Student: The target is the DUF2505 domain-containing protein from Winkia: MPRRFSEDPLKFELTITYPAPFAKTEEMLSNENFYRTRAKTIGVALEDIDLTCRSGRIQASSTVSVASGEAPAKIRRFIPDKLQVTVVEAWGPTSSGSRPGSLSVAVSGVPVMVSATSTLTEQSGQTKRVVEGEISVKIPFVGKMIEQKVSEQLGRAQAYEEKAAATYLAQ

The starting minibinder is: SEEEEERRMARRIERMVDRLMRGELDRDEIRRLIDLLEEYYDRFGDNNPEAFYRDMKISIAVVQAVYDDAD

The predicted pose of the binder on its target:
Amino acid sequence: MPRRFSEDPLKFELTITYPAPFAKTEEMLSNENFYRTRAKTIGVALEDIDLTCRSGRIQASSTVSVASGEAPAKIRRFIPDKLQVTVVEAWGPTSSGSRPGSLSVAVSGVPVMVSATSTLTEQSGQTKRVVEGEISVKIPFVGKMIEQKVSEQLGRAQAYEEKAAATYLAQ
Amino acid sequence: SEEEEERRMARRIERMVDRLMRGELDRDEIRRLIDLLEEYYDRFGDNNPEAFYRDMKISIAVVQAVYDDAD
Repeated sequence: MPRRFSEDPLKFELTITYPAPFAKTEEMLSNENFYRTRAKTIGVALEDIDLTCRSGRIQASSTVSVASGEAPAKIRRFIPDKLQVTVVEAWGPTSSGSRPGSLSVAVSGVPVMVSATSTLTEQSGQTKRVVEGEISVKIPFVGKMIEQKVSEQLGRAQAYEEKAAATYLAQ
Repeated sequence: SEEEEERRMARRIERMVDRLMRGELDRDEIRRLIDLLEEYYDRFGDNNPEAFYRDMKISIAVVQAVYDDAD
């Protein structure tokens, strides 16, 4: 079998700081309006949100539609006009001032995946989310190149999350 | 054999993509990489499932975008 795909996913670490104490941040992550605010902040259409809060656990599944119109014209010919991205965020119960979690991101019909673990803790009156994960792109020959490009956007993703939280919390 | 030719072309493409990622290809070399990807697609696309066919189009488009940005 020829080696046409990346064999090693690209590892990453990201820290997000929510401008609120732990309990208020947990309330935010349990509220549908946060995910609506986040989609608006990023400028994408929220197609679906499935939020379950039970027994100290939170699970949010968001499907957003991302317009491909800003991609170069040559790329747009070969991808749908809109890409559906599903983000699943899960949080287990809080233990010893820390809340463990997971994150997965998938793009419909394209072999792009992000898989990560998260930790939510309070520090200095704010809430920190540490995300450690892997980016996997199984597109022939160029998968590793695309993984690197996605990794370069993590700072932007951090900024959008923090802005969305600030916006939500200001209401 | 056809299988051996496919493997040789795939390795050549892989080496050129590695160089592209390191910033070691000039604009003419990126053009040649596009041509090689298109040749691979034309010659060996039928040996692979339909999902690979779509994904190869994505691969070509990605390198074309890099080519368009190169000076």

Every structure and binding effect here is a computational prediction, not a measurement.

What happens with leucine in place of Ala10 and phenylalanine in place of Leu37?

Tutor: Predicted binding is weaker, so the start remains our template, the design we mutate. These positions, in helices 1 and 2, both touch the target's Phe141. The larger replacements also reach target Arg4 and Val142, but binder Glu14, Phe52 and Ser59 lose contacts, suggesting crowding.

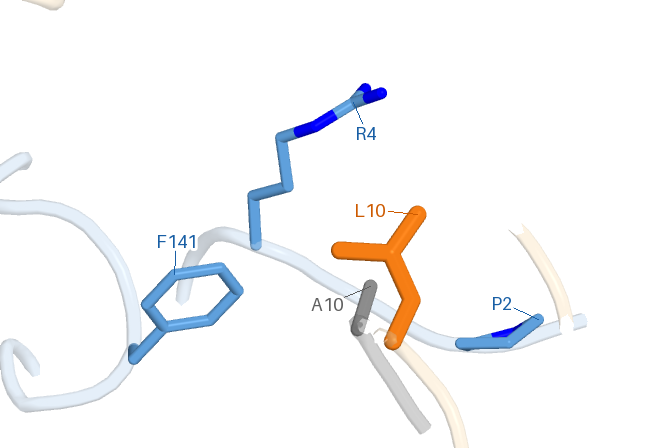
Leucine (orange) in place of Ala10 (gray), with target Pro2, Arg4 and Phe141 (blue). Throughout, dashed lines are the polar contacts of just the one model drawn; the text goes by what most predictions agree on, which may be fewer bonds.

Student: And threonine in place of Ile13, with methionine in place of Phe52?

Tutor: Predicted affinity is about unchanged, and the template stays. In helix 1, threonine still meets target Phe141. In helix 3, methionine trades target Arg4 and Pro140 for Phe5, perhaps an even exchange.

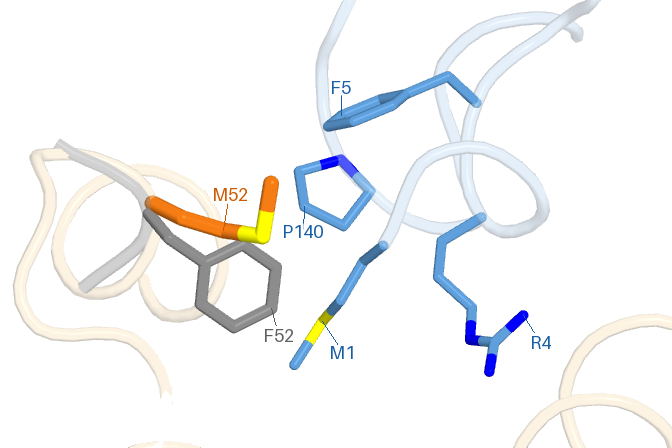
Methionine in place of Phe52, with target Arg4, Phe5 and Pro140.

Student: What about glutamine in place of Asp55 and isoleucine in place of Val62, both in helix 3?

Tutor: Predicted affinity increases, and this design becomes the template. Valine only grazes the target, whereas isoleucine nestles against its Ile75, Ile139, Val142 and Ile146. Position 55 touches target Pro140 either way, and binder Asp18 gains a salt bridge to target Lys144. Filling the hydrophobic patch plausibly helps, though neither mutation is tested alone.

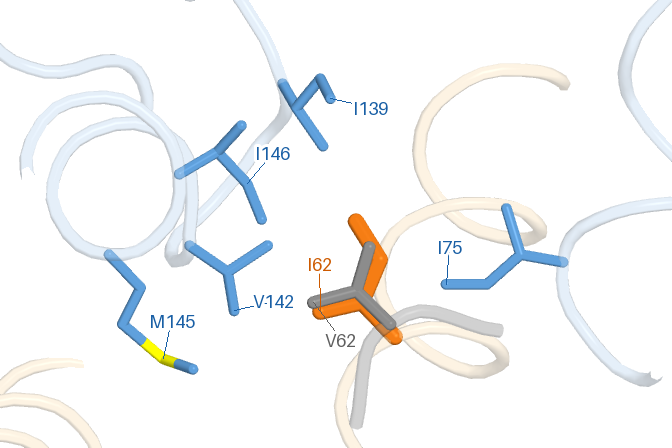
Isoleucine in place of Val62, with target Ile75, Ile139, Val142 and Ile146.

Student: Aspartate in place of Ala10, with histidine in place of Met56?

Tutor: That is a large predicted loss. Aspartate forms a salt bridge with target Arg4 but puts a charge against Phe141, which may be costly to bury. In helix 3, histidine keeps methionine's contact with target Phe141 but loses Pro140.

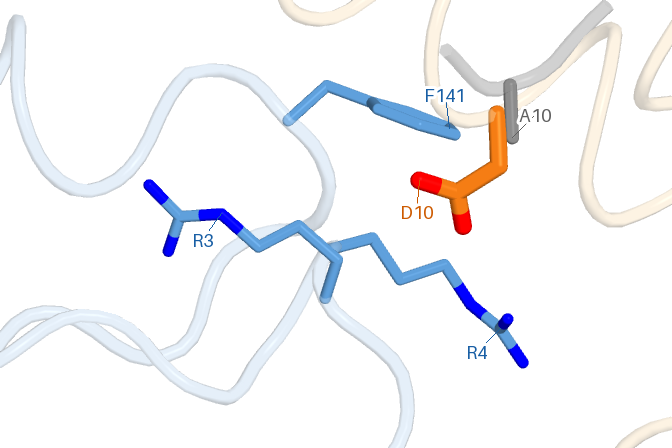
Aspartate in place of Ala10, with target Arg3, Arg4 and Phe141.

Student: How does asparagine in place of both Asp18 and Met56 fare?

Tutor: The calculation disfavors it. Helix 1 loses Asp18's salt bridge to target Lys144, and Asn56 merely brushes target Pro140, where methionine lies against both Pro140 and Phe141. A short polar side chain probably covers those rings poorly.

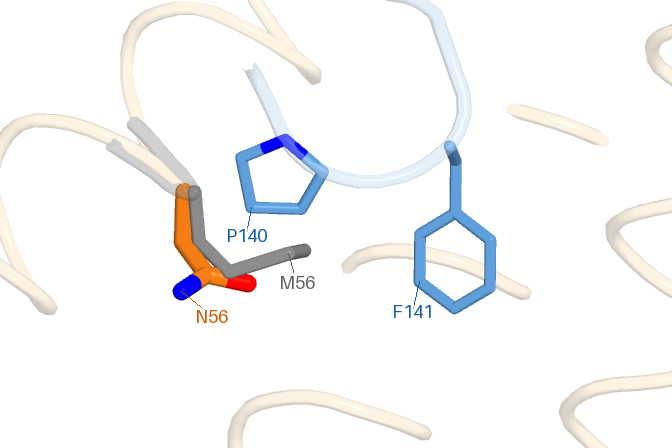
Asparagine in place of Met56, with target Pro140 and Phe141.

Student: What of valine in place of Asn47, methionine in place of Pro49 and valine in place of Ile58?

Tutor: Predicted affinity decreases. Position 47, in helix 2, stays off the target, while Met49 in the following loop picks up target Met1. In helix 3, Val58 retains target Phe78 and Ile139. Binder Asp18 loses its salt bridge, but the contacts give no clear explanation.

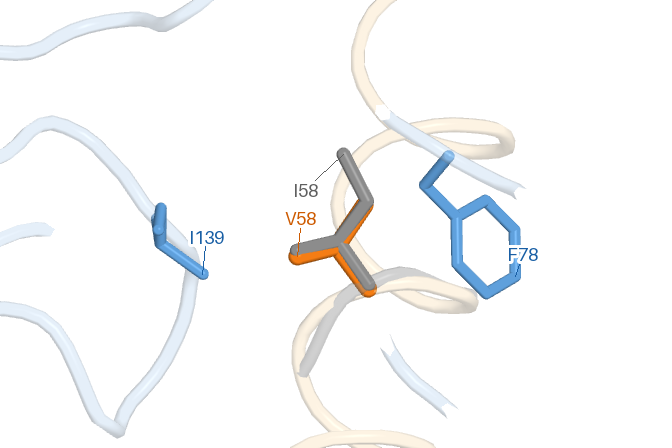
Valine in place of Ile58, with target Phe78 and Ile139.

Student: And asparagine in place of Ile13, with methionine in place of Ile62?

Tutor: This is a poorer predicted binder. Asparagine still touches target Phe141, but with a polar group. Methionine gives up target Ile139 and Val142 for Met145 and Lys149, so it may fit the patch less snugly than branched isoleucine.

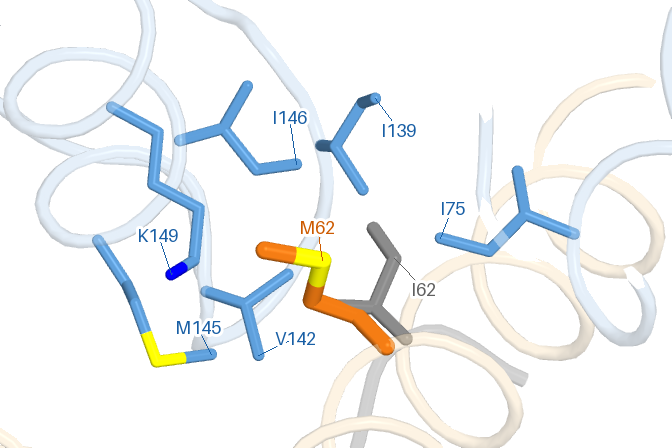
Methionine in place of Ile62, with target Ile139, Val142, Met145 and Lys149.

Student: Leucine in place of Pro49, with tryptophan in place of Ser59?

Tutor: Predicted binding is much weaker, and the binder cannot be placed reliably. In the template, Pro49 has no stable target contact, while Ser59 in helix 3 hydrogen-bonds to the backbone of target Pro140. Tryptophan may simply be too big there.

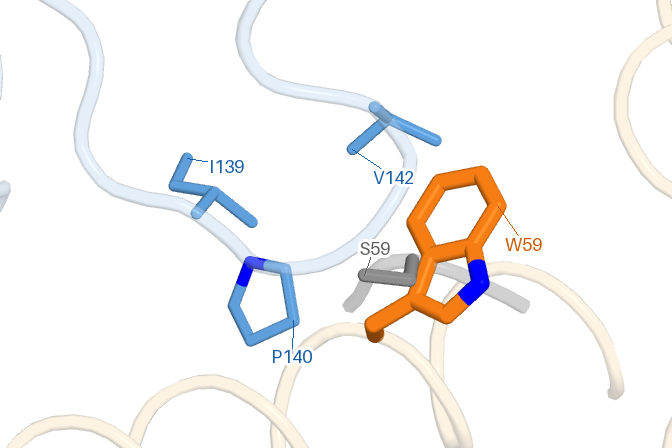
Tryptophan in place of Ser59, with target Ile139, Pro140 and Val142.

Student: What about glutamine in place of Glu6 and isoleucine in place of Arg54?

Tutor: Predicted affinity decreases sharply. Position 6, early in helix 1, loses its contact with target Pro2, and binder Phe52 loses target Arg4. Neither side chain at 54, in helix 3, engages the target. Glutamate's charge may suit the target's arginine-bearing N-terminus, but the contacts hardly explain so large a drop.

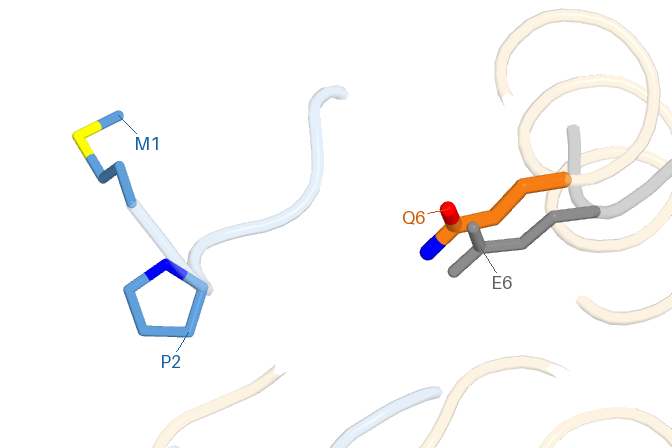
Glutamine in place of Glu6, with target Met1 and Pro2.

Student: And serine in place of Glu6, with phenylalanine in place of Leu37?

Tutor: The calculation strongly disfavors it. Serine loses target Pro2, phenylalanine keeps leucine's contact with target Phe141, and binder Asp18's salt bridge goes. Both positions figure in earlier losses, so either could be responsible.

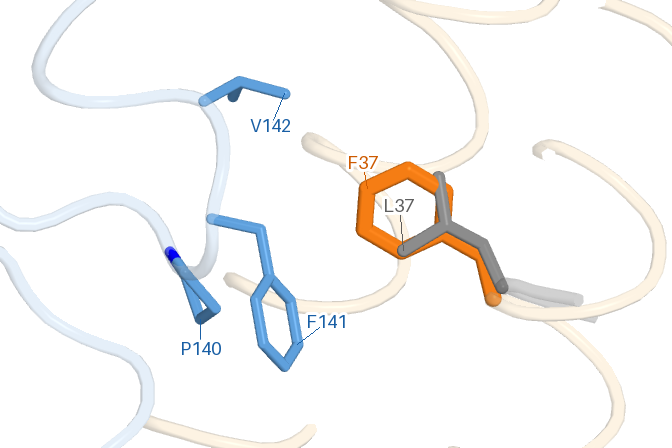
Phenylalanine in place of Leu37, with target Pro140, Phe141 and Val142.

Student: Glutamine in place of Glu6, now with leucine in place of Lys57?

Tutor: Predicted binding is weaker. In helix 3, leucine keeps target Phe78 and adds Ile75, but binder Ile58 and Ile62 lose those respective partners. Gln6 again loses target Pro2. Every design lacking Glu6 has fallen behind, hinting that it matters.

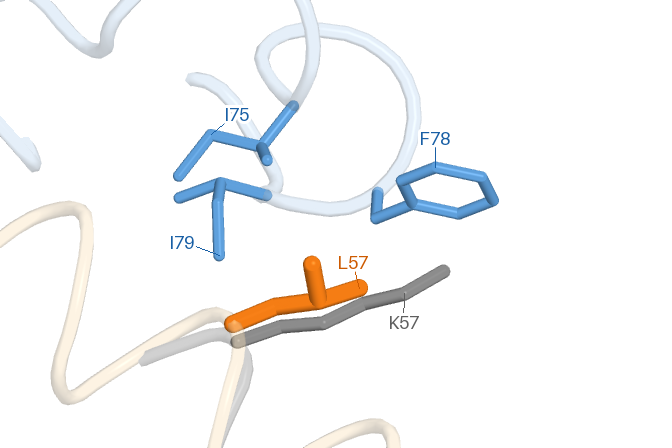
Leucine in place of Lys57, with target Ile75, Phe78 and Ile79, and the old binder laid onto the new pose.

Student: How about glutamate in place of Tyr40 and threonine in place of Ser59?

Tutor: It is a far poorer predicted binder. Helix 2 loses tyrosine's contact with target Phe141, and binder Ala10 and Leu20 lose hydrophobic contacts too. Threonine preserves the backbone hydrogen bond and adds target Phe141 and Val142. The missing ring, or extra bulk at 59, could unsettle the fit.

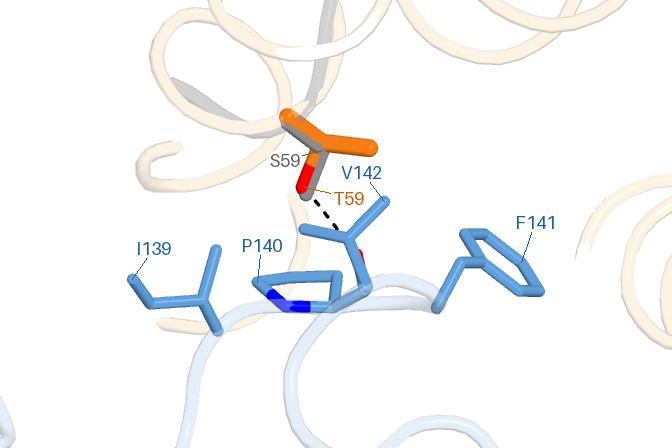
Threonine in place of Ser59, with target Pro140, Phe141 and Val142.

Student: Aspartate in place of Ala51 and proline in place of Lys57, both in helix 3?

Tutor: That is a predicted gain, and both enter the template. Aspartate reaches target Phe5, where alanine has no lasting contact, and proline keeps lysine's partner, target Phe78. Proline usually strains a helix, so this is surprising. The added contact or a more negative charge near the target's basic residues might help.

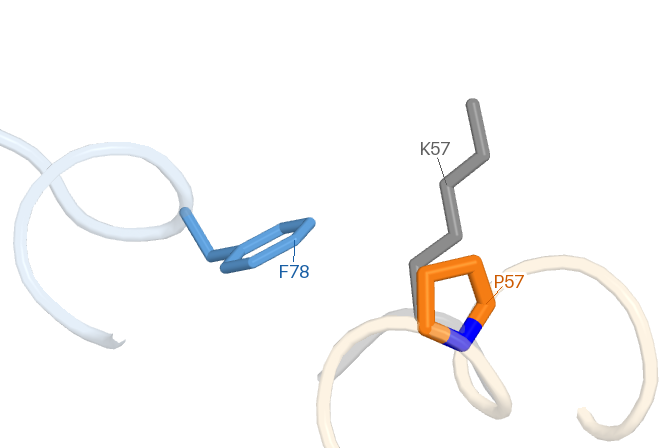
Proline in place of Lys57, with target Phe78.

Student: What of lysine in place of Asp18 and glutamate in place of Val63?

Tutor: Predicted affinity decreases steeply, leaving no trustworthy bound arrangement. Judging from the template, lysine would face target Lys144 with a like charge, and glutamate would put a charge where Val63, in helix 3, skims target Val142. Either might hurt.

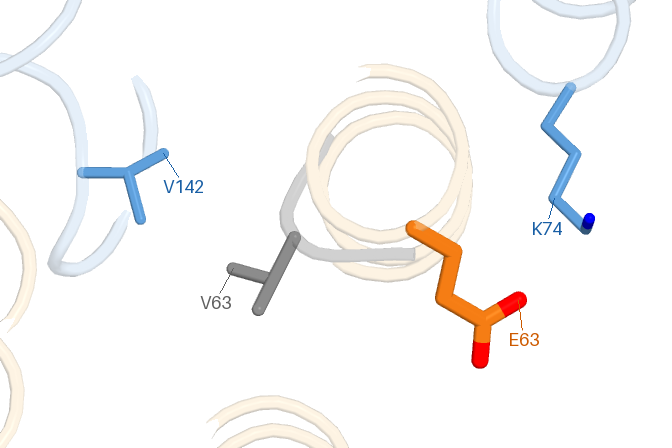
Glutamate in place of Val63, laid onto the earlier design's pose, with target Lys74 and Val142.

Student: And serine in place of Asp18, valine in place of Asn48 and leucine in place of Ile58?

Tutor: Predicted binding is stronger, and all three are kept. In the loop, valine rests against target Arg3, which asparagine only grazes. Leucine holds target Phe78 and adds Ile139, while binder Ala10, Val17 and Ala65 also gain contacts. Serine gives up the bridge to target Lys144, so that pairing seems dispensable here, perhaps outweighed by broader packing.

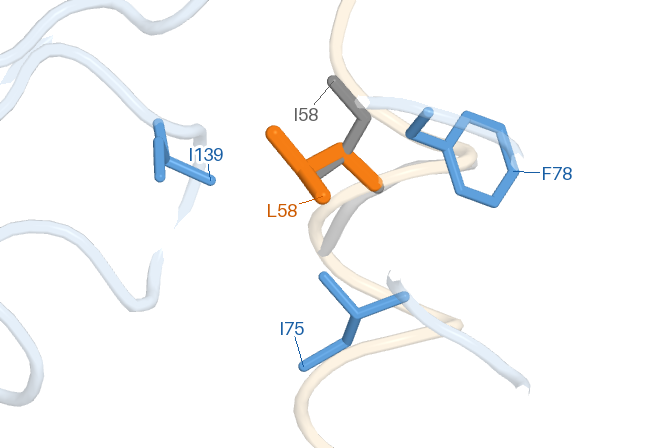
Leucine in place of Ile58, with target Ile75, Phe78 and Ile139.

Student: Which design comes out best overall?

Tutor: That one, a far better predicted binder than the start. It carries Ser18, Val48, Asp51, Gln55, Pro57, Leu58 and Ile62: SEEEEERRMARRIERMVSRLMRGELDRDEIRRLIDLLEEYYDRFGDNVPEDFYRQMPLSIAIVQAVYDDAD

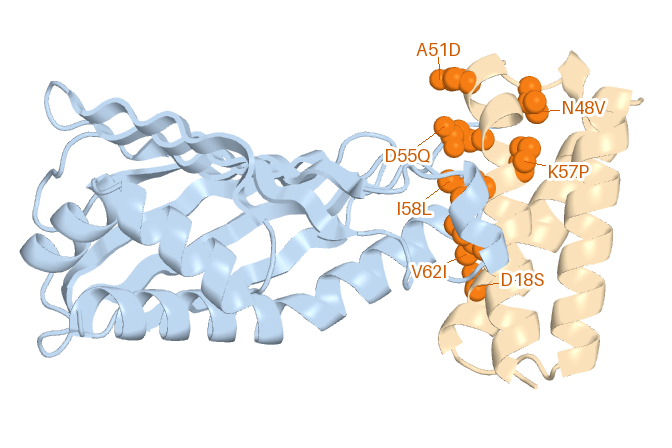
The final complex, with the target pale blue, the binder pale orange and side chains that differ from the start as orange spheres.

Student: So what does this target want from a binder?

Tutor: The predictions favor a hydrophobic cradle for the target's Pro140 and Phe141 loop, built from binder Ala10, Ile13, Val17, Leu37, Tyr40, Phe52 and Met56, with a small Ser59 hydrogen-bonding to the loop's backbone. Alongside it, they favor branched aliphatic side chains: Leu58 against target Phe78 and Ile139, and Ile62 against target Ile75, Ile139, Val142 and Ile146. Binder Leu20 and Met21 cover target Met145. Acidic residues complete the interface, with Glu6 and Glu14 pairing with target Arg3, and Asp68 with target Lys74.

Because the mutations come in groups, each single preference is an inference. Still, the calculation disfavors designs that add bulk at binder positions 10, 37 or 59, put charged or polar replacements at 10, 40, 56 or 63, remove Glu6, or set a lysine opposite target Lys144.